Q: The target is threonylcarbamoyl-AMP synthase from unclassified Gammaproteobacteria, possibly just one domain of it, and the binder is a 72-residue minibinder.

Target sequence: MKESNNVAGVLKSGGVIAYPTDTVYGLGCDPNNKNAVNKLLKIKQRPEEMGLILLGSSISGIEDWIDIDNDQKTVLESESSIPTTYLAPKTGSAPSWITGKHSSVAIRVTQKDPIPFFHALLGSPIVSTSANYYGETELKSFEEVQEVLLGIVDFIVEGSTAASSKPSRIVDILTNDVIRG

Starting design: SLIEEAKELLEEAEELVKRTGFDRYFVIIMAGYDALARAERSGSEEALENLRRAIEDLRRYIAKLRKIEASQ

Here is the predicted structure of the unmutated complex.
Amino acid sequence: MKESNNVAGVLKSGGVIAYPTDTVYGLGCDPNNKNAVNKLLKIKQRPEEMGLILLGSSISGIEDWIDIDNDQKTVLESESSIPTTYLAPKTGSAPSWITGKHSSVAIRVTQKDPIPFFHALLGSPIVSTSANYYGETELKSFEEVQEVLLGIVDFIVEGSTAASSKPSRIVDILTNDVIRG
Amino acid sequence: SLIEEAKELLEEAEELVKRTGFDRYFVIIMAGYDALARAERSGSEEALENLRRAIEDLRRYIAKLRKIEASQ
Repeated sequence: MKESNNVAGVLKSGGVIAYPTDTVYGLGCDPNNKNAVNKLLKIKQRPEEMGLILLGSSISGIEDWIDIDNDQKTVLESESSIPTTYLAPKTGSAPSWITGKHSSVAIRVTQKDPIPFFHALLGSPIVSTSANYYGETELKSFEEVQEVLLGIVDFIVEGSTAASSKPSRIVDILTNDVIRG
Repeated sequence: SLIEEAKELLEEAEELVKRTGFDRYFVIIMAGYDALARAERSGSEEALENLRRAIEDLRRYIAKLRKIEASQ
């Protein structure tokens, strides 16, 4: 699609996009591009130490960033009906601009569009954070995102969300404890 | 107030993390700061309800941290 070609060029050049997720609109960029991540943090007005979540169709491209065994990989990559973010212990290869002050990489695996498309383009999960200024209400529709972020992000992907402000479930991959349900 | 309660819990959680070295759930502290910022900015019913949920998550993390501290 023509929209797909435009977003591909933006992501590959280190741009920041706004895109629909199954809950609210997110901001995304290439996690390997430090300048792209810094731009995203500036747009969000988010301190780097807070860290960022990765969203992908698998852990391909970030295997070296996390210290898990094959059984834990299977759990992490299994898709749940409940949106679930896993905390996986980081390695020394994990970029500090992604992990911030955390000892973990926060990663969610999903096959829901447009995530597999972004993953294929980047060869890795995409950075994901809600599309709003830090401390403000999440943007849930294309119209809201255009009103707030047009001319600020490099591309806005049109689409719908469930318009749910509930954050994803958070699970510790080491213990399978639900630390936020 | 919920705002004052959250500030106290965030401070306690950060101190416990420093004392125990258990920082794996630091995301709960960051989510708490985000919920606090939203409540201070808007004060809406939605923001206050999100802050109540963040407070509950913080209390569970603090309880875990205290158990870890007691075992050290």

How does this design sit on the target?

A: All structures and binding changes here are computed predictions, not observations. The binder docks mainly through its second helix and the preceding loop. Its Tyr25, Val27 and Ile28 cover a hydrophobic patch of target Leu87, Ile170 and Ile179, while its Arg24 pairs with target Asp172. Further along, binder Arg38 and Arg41 form salt bridges with Glu138 and Glu136 in an acidic target loop.

Q: Each trial is compared with the best design so far, the template. Does Phe26Trp make binding tighter or looser?

A: Tighter, by prediction, so it enters the template. In the second helix, Phe26 rests against target Lys101 and His102. Tryptophan keeps His102, reaches target Met50, Gly51, Leu52 and Ala106, and hydrogen-bonds to Ser104. Binder Asp23 also gains contacts with target His102 and Ser103. The larger ring probably fills this site better, and it offers an NH donor that phenylalanine lacks.

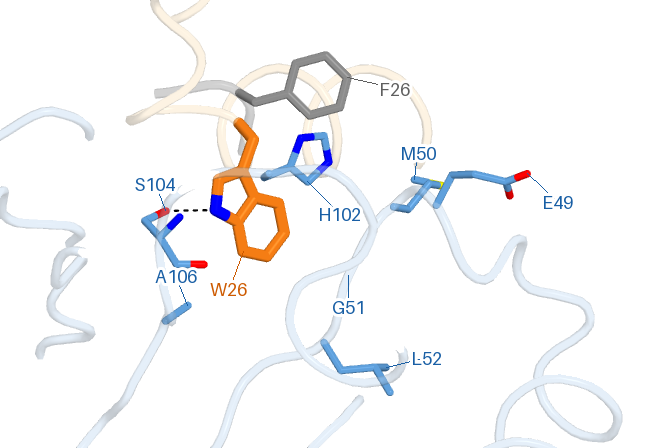
Phe26Trp, with the old side chain gray, the new one orange, and target residues including Met50, His102 and Ser104 blue. The close-ups each come from a single predicted structure, whose polar contacts are dashed; only those that persist from model to model count as bonds in the text.

Q: Does Met30Tyr outperform the template?

A: No, it is predicted to underperform, and Met30 stays. One turn from Trp26, methionine lies against target Arg46, Met50 and Ile53. Tyrosine meets Glu49, Met50 and His102 instead, and binder Trp26 loses its hydrogen bonds to target Ser104. The rigid ring may crowd its neighbour.

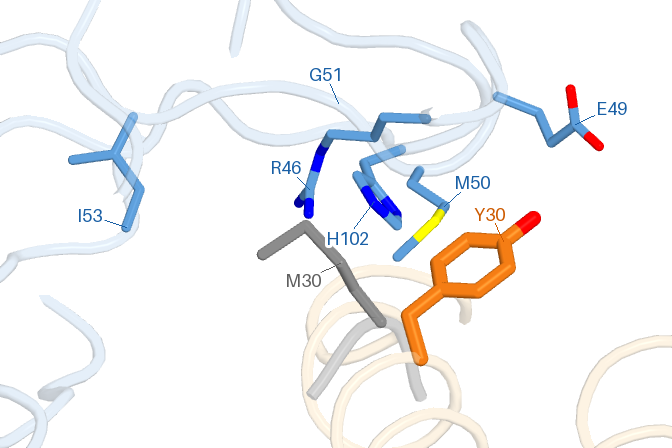
Met30Tyr among target Arg46, Glu49, Met50, Ile53 and His102.

Q: Is Arg24Glu with Met30Gly affinity-enhancing, affinity-reducing or neutral?

A: Strongly affinity-reducing in the prediction, so both are dropped. No reliable bound arrangement emerges, leaving only the old contacts as a guide. Glutamate would replace a salt bridge to target Asp172 with a like charge, while glycine removes methionine's packing and tends to destabilise helices. Either could be responsible.

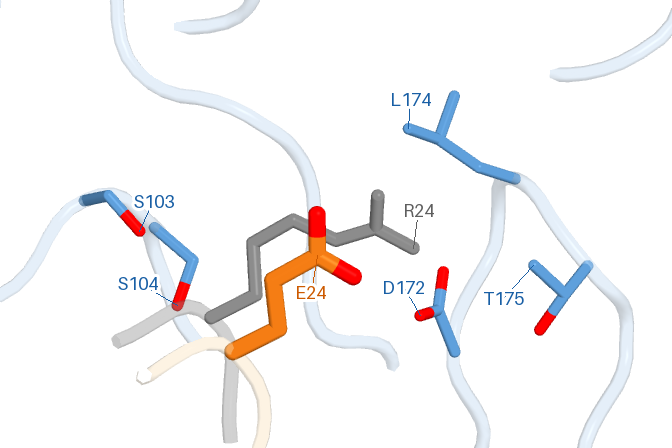
Arg24Glu with target Ser104, Asp172 and Leu174.

Q: With Arg38Gln and Arg41Lys, does the binder hold more tightly or more loosely?

A: More tightly, as modelled, and both are carried forward. Arg38 pairs with target Glu138 but also sits near the positive target Lys44. Glutamine hydrogen-bonds to Glu138 and the Glu136 backbone without that repulsion. Binder Lys41 keeps the salt bridge to target Glu136 and adds a hydrogen bond to the Tyr134 backbone. Both substitutions plausibly help, but neither is tested alone.

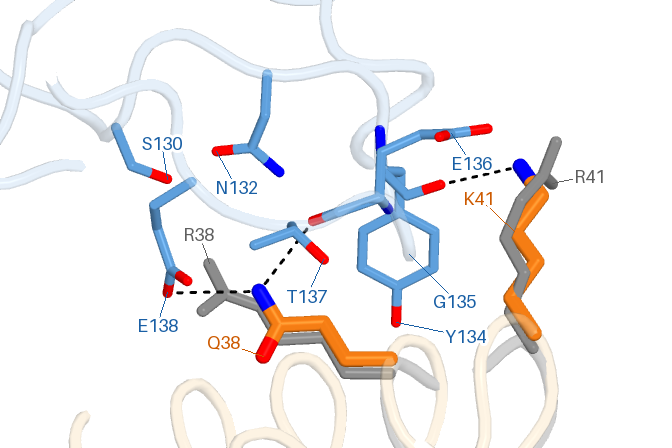
Arg38Gln and Arg41Lys beside target Tyr134, Gly135, Glu136 and Glu138.

Q: Does the combination of Tyr25Ala, Trp26Phe, Gln38Ser and Lys41Arg beat the template?

A: No, its predicted binding is far worse, and it is set aside. Its placement is too uncertain to read contacts from. Alanine removes a ring that touches target Leu87, Asp172 and Ile179, and phenylalanine undoes the earlier gain. Serine may also be too short for the acidic loop, though the blame cannot be divided among the four.

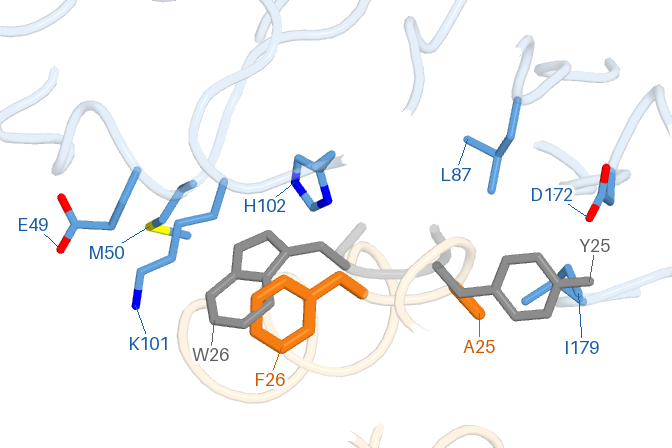
Trp26Phe and Tyr25Ala with target Met50, Leu87, His102 and Asp172.

Q: How would you categorise Ser44Thr?

A: Affinity-neutral by prediction, so the template stands. Neither side chain at this binder loop position makes lasting contact with the target, which may be why an extra methyl group matters little.

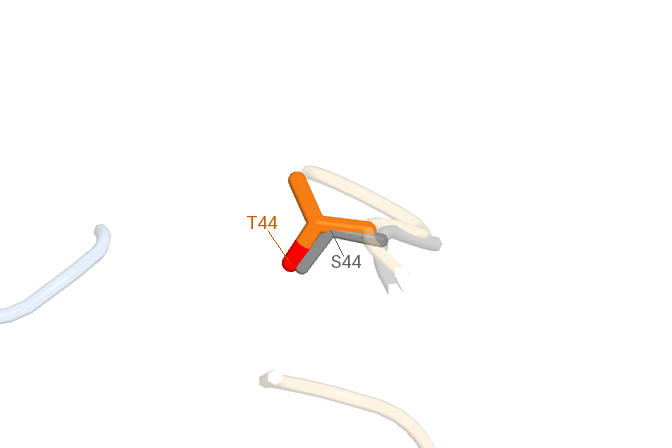
Ser44Thr, with no target residue near enough to be drawn.

Q: Do Tyr25His and Ala31Glu tighten or loosen binding?

A: They loosen the computed binding, and the pair is rejected. Histidine keeps tyrosine's packing and its hydrogen bond to target Asp172. Binder Ala31 only grazes target Arg180, whereas glutamate forms a salt bridge with it. Binder Met30 does lose target Ile53, but the contacts do not clearly explain the decline. A new salt bridge is no guarantee of improvement.

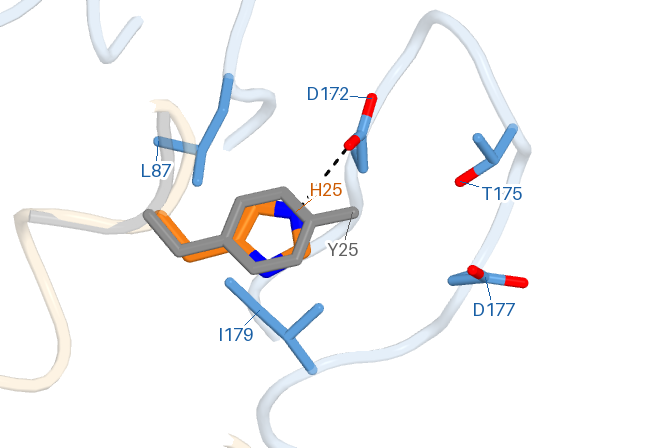
Tyr25His beside target Leu87, Asp172 and Ile179.

Q: Does a variant with Asp23Glu, Val27Tyr, Asp34Gln and Gln38Leu outperform the template?

A: No, it is predicted to fall far short, with no dependable docking, and is discarded. Tyrosine may be too bulky where valine meets target Leu87 and Ile170. Glutamine gives up Asp34's salt bridge to target Arg46, leucine lacks Gln38's hydrogen-bonding amide, and lengthening Asp23 could disturb its bonds to target Ser103. The trial singles out none of these.

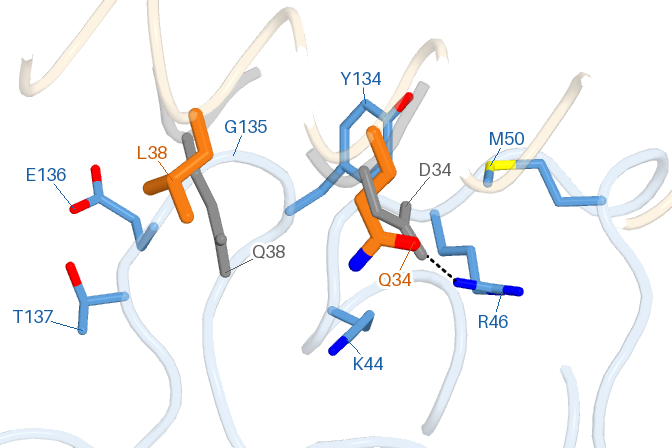
Gln38Leu and Asp34Gln with target Arg46, Tyr134, Gly135 and Glu136.

Q: Is Lys41Asn enhancing, reducing or neutral?

A: Neutral for predicted affinity, and Lys41 stays. Asparagine loses the salt bridge to target Glu136 and the hydrogen bond to Tyr134, but still touches Gly135 and now bonds to its backbone. A positive charge seems dispensable here.

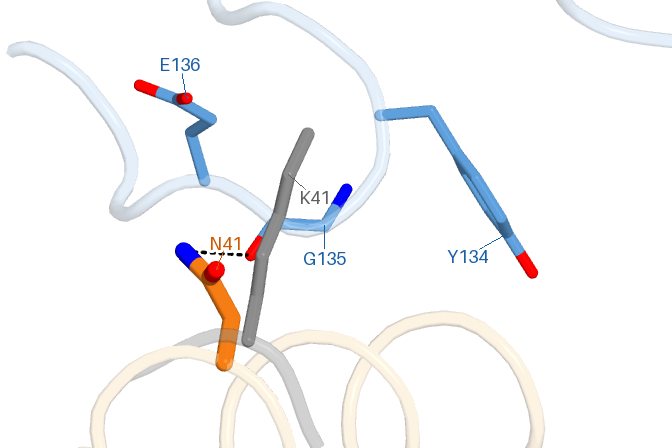
Lys41Asn next to target Tyr134, Gly135 and Glu136.

Q: Is binding tighter or looser with Tyr25Phe and Asp57Asn?

A: Far looser, by prediction, so neither is kept. No trustworthy complex is available to inspect. Phenylalanine lacks the hydroxyl that bonds to target Asp172, and asparagine removes a negative charge from the third helix beside target Arg180. Either small polar change might account for the large loss.

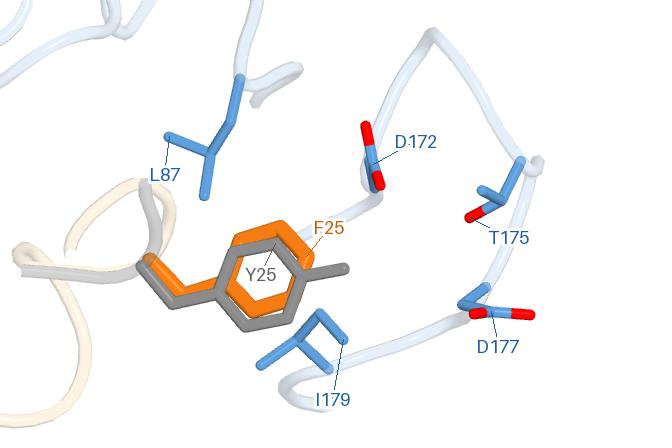
Tyr25Phe with target Leu87, Asp172 and Ile179.

Q: Does Glu46Asp with Arg53Met do better than the template?

A: No, it underperforms in the model and is dropped. Both sit in the third helix. Glu46 forms a salt bridge with target Lys140, though close to the like-charged Glu138, and binder Arg53 just brushes target Pro167. Neither replacement holds a steady contact, perhaps because aspartate is too short in the first case. Binder Asp34 also loses its salt bridge to target Arg46.

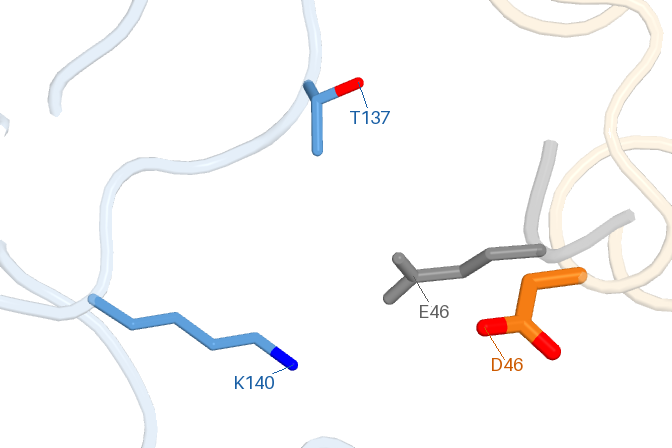
Glu46Asp near target Thr137 and Lys140.

Q: Which category fits Asp23Gly with Glu46Ala?

A: Affinity-reducing, as computed, so the template is unchanged. In the binder loop, Asp23 leans on target His102 and hydrogen-bonds to Ser103, while glycine scarcely reaches either. Alanine forfeits the salt bridge to target Lys140. Binder Glu14 now pairs with target Lys101, and the binder's Arg24 backbone bonds to target Ser103, but these apparently do not compensate.

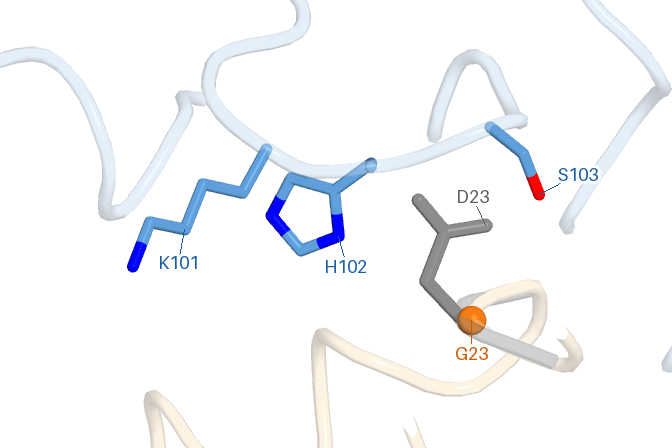
Asp23Gly beside target Lys101, His102 and Ser103.

Q: Do Ser1Gly, Tyr25Glu, Ala35Asn and Ile62Val together give a tighter or looser hold?

A: A looser one is predicted, and none is retained. Of these positions, only 25 steadily touches the target. Glutamate there keeps target Ile179 but loses Leu87, and puts a negative charge beside Asp172 in place of a hydrogen bond. That is the likeliest cause, although the others could affect the binder's fold.

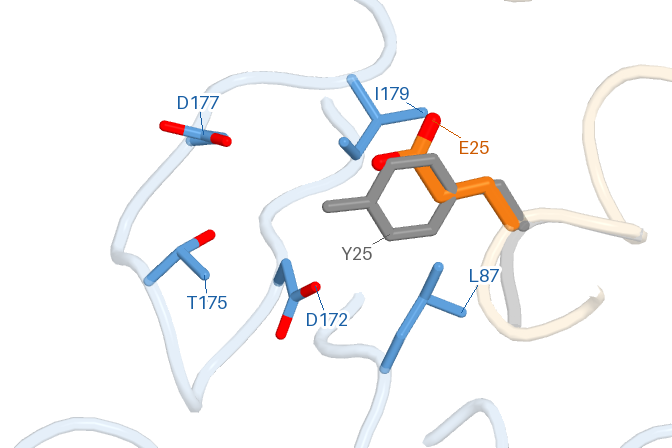
Tyr25Glu among target Leu87, Asp172, Asp177 and Ile179.

Q: Does Gln38Ile outperform the template?

A: No, they are expected to bind alike, and Gln38 stays. Isoleucine still lies against target Gly135 but makes no hydrogen bonds to Glu136 or Glu138. Those bonds may add little, since polar groups must give up bonds to water to form them.

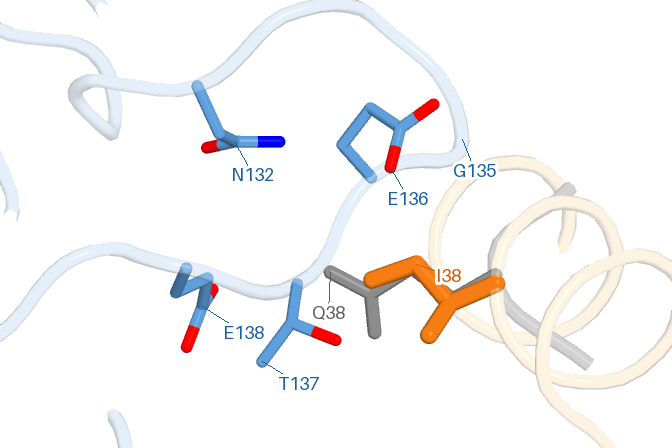
Gln38Ile beside target Gly135, Glu136 and Glu138.

Q: How would you classify Tyr25Arg with Glu46Ile?

A: Strongly affinity-reducing in the model, which finds no convincing binding position, so both are rejected. Arginine might seem a match for target Asp172, but it may replace the ring poorly against Leu87 and Ile179. Isoleucine also cannot pair with target Lys140, so the cause is ambiguous.

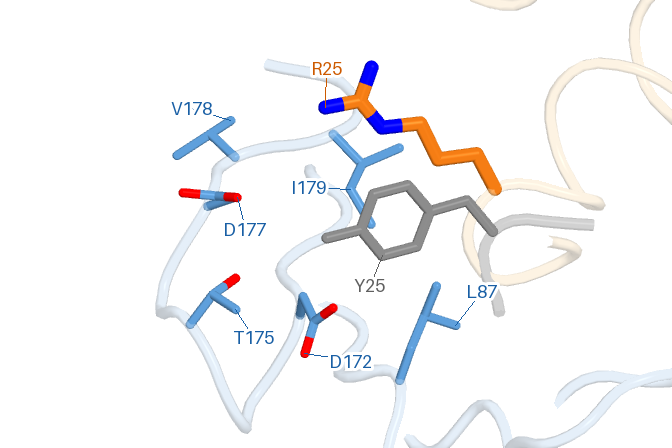
Tyr25Arg with target Leu87, Asp172, Asp177 and Ile179.

Q: With Tyr25His, Tyr33His, Asp34Glu and Ser44Thr, is binding tighter or looser?

A: Tighter, by prediction, and all four join the template. His25 preserves tyrosine's contacts. In the second helix, His33 lets go of target Met50 but keeps its backbone hydrogen bond to Tyr134. The longer binder Glu34 picks up target Met50 while retaining Arg46 and Tyr134, and the binder's Arg24 backbone gains a bond to target Ser103. Binder Thr44 makes no steady contact and is neutral alone, and His25 also appears in a losing pair. That hints at positions 33 and 34, without isolating either.

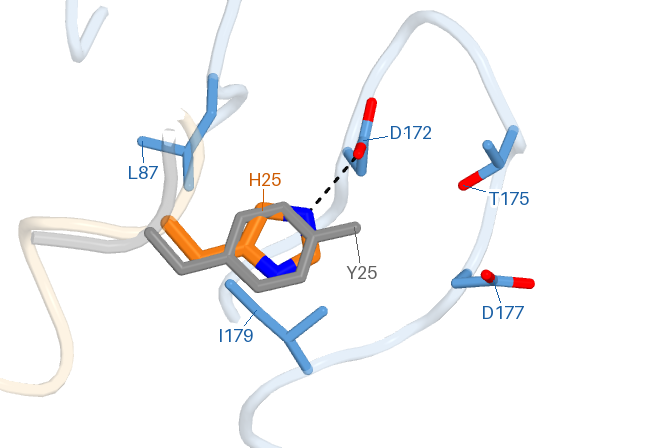
Tyr25His against target Leu87, Asp172 and Ile179.

Q: Which design is best overall?

A: The one carrying Tyr25His, Phe26Trp, Tyr33His, Asp34Glu, Arg38Gln, Arg41Lys and Ser44Thr. It is predicted to bind far better than the start, with a confidently modelled interface.

Final design: SLIEEAKELLEEAEELVKRTGFDRHWVIIMAGHEALAQAEKSGTEEALENLRRAIEDLRRYIAKLRKIEASQ

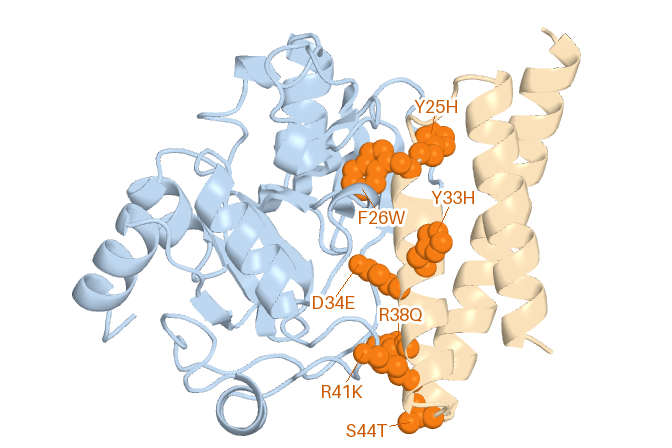
The whole final complex, with the target pale blue, the binder pale orange and the side chains that differ from the start as orange spheres.

Q: What does this target want from a binder?

A: The predictions favor an interface built on binder positions 23 to 34. The clearest preferences, from single substitutions, are tryptophan over phenylalanine at 26 and flexible methionine over tyrosine at 30. Val27 and Ile28 cover the hydrophobic patch. Beside them, position 25 seems to need a ring that can also hydrogen-bond to target Asp172, either tyrosine or histidine.

Around this core, the favored designs keep Asp23 by target Ser103, Arg24 by target Asp172, an acid at 34 by target Arg46, Glu46 by target Lys140 and Asp57 by target Arg180, although that evidence comes from combined substitutions. Binder positions 38, 41 and 44 are more forgiving.

The predictions suggest avoiding tyrosine at 30 and perhaps 27, acids facing target Asp172, glycine in place of contacting side chains, and any residue at 25 that gives up either the ring or its hydrogen bond.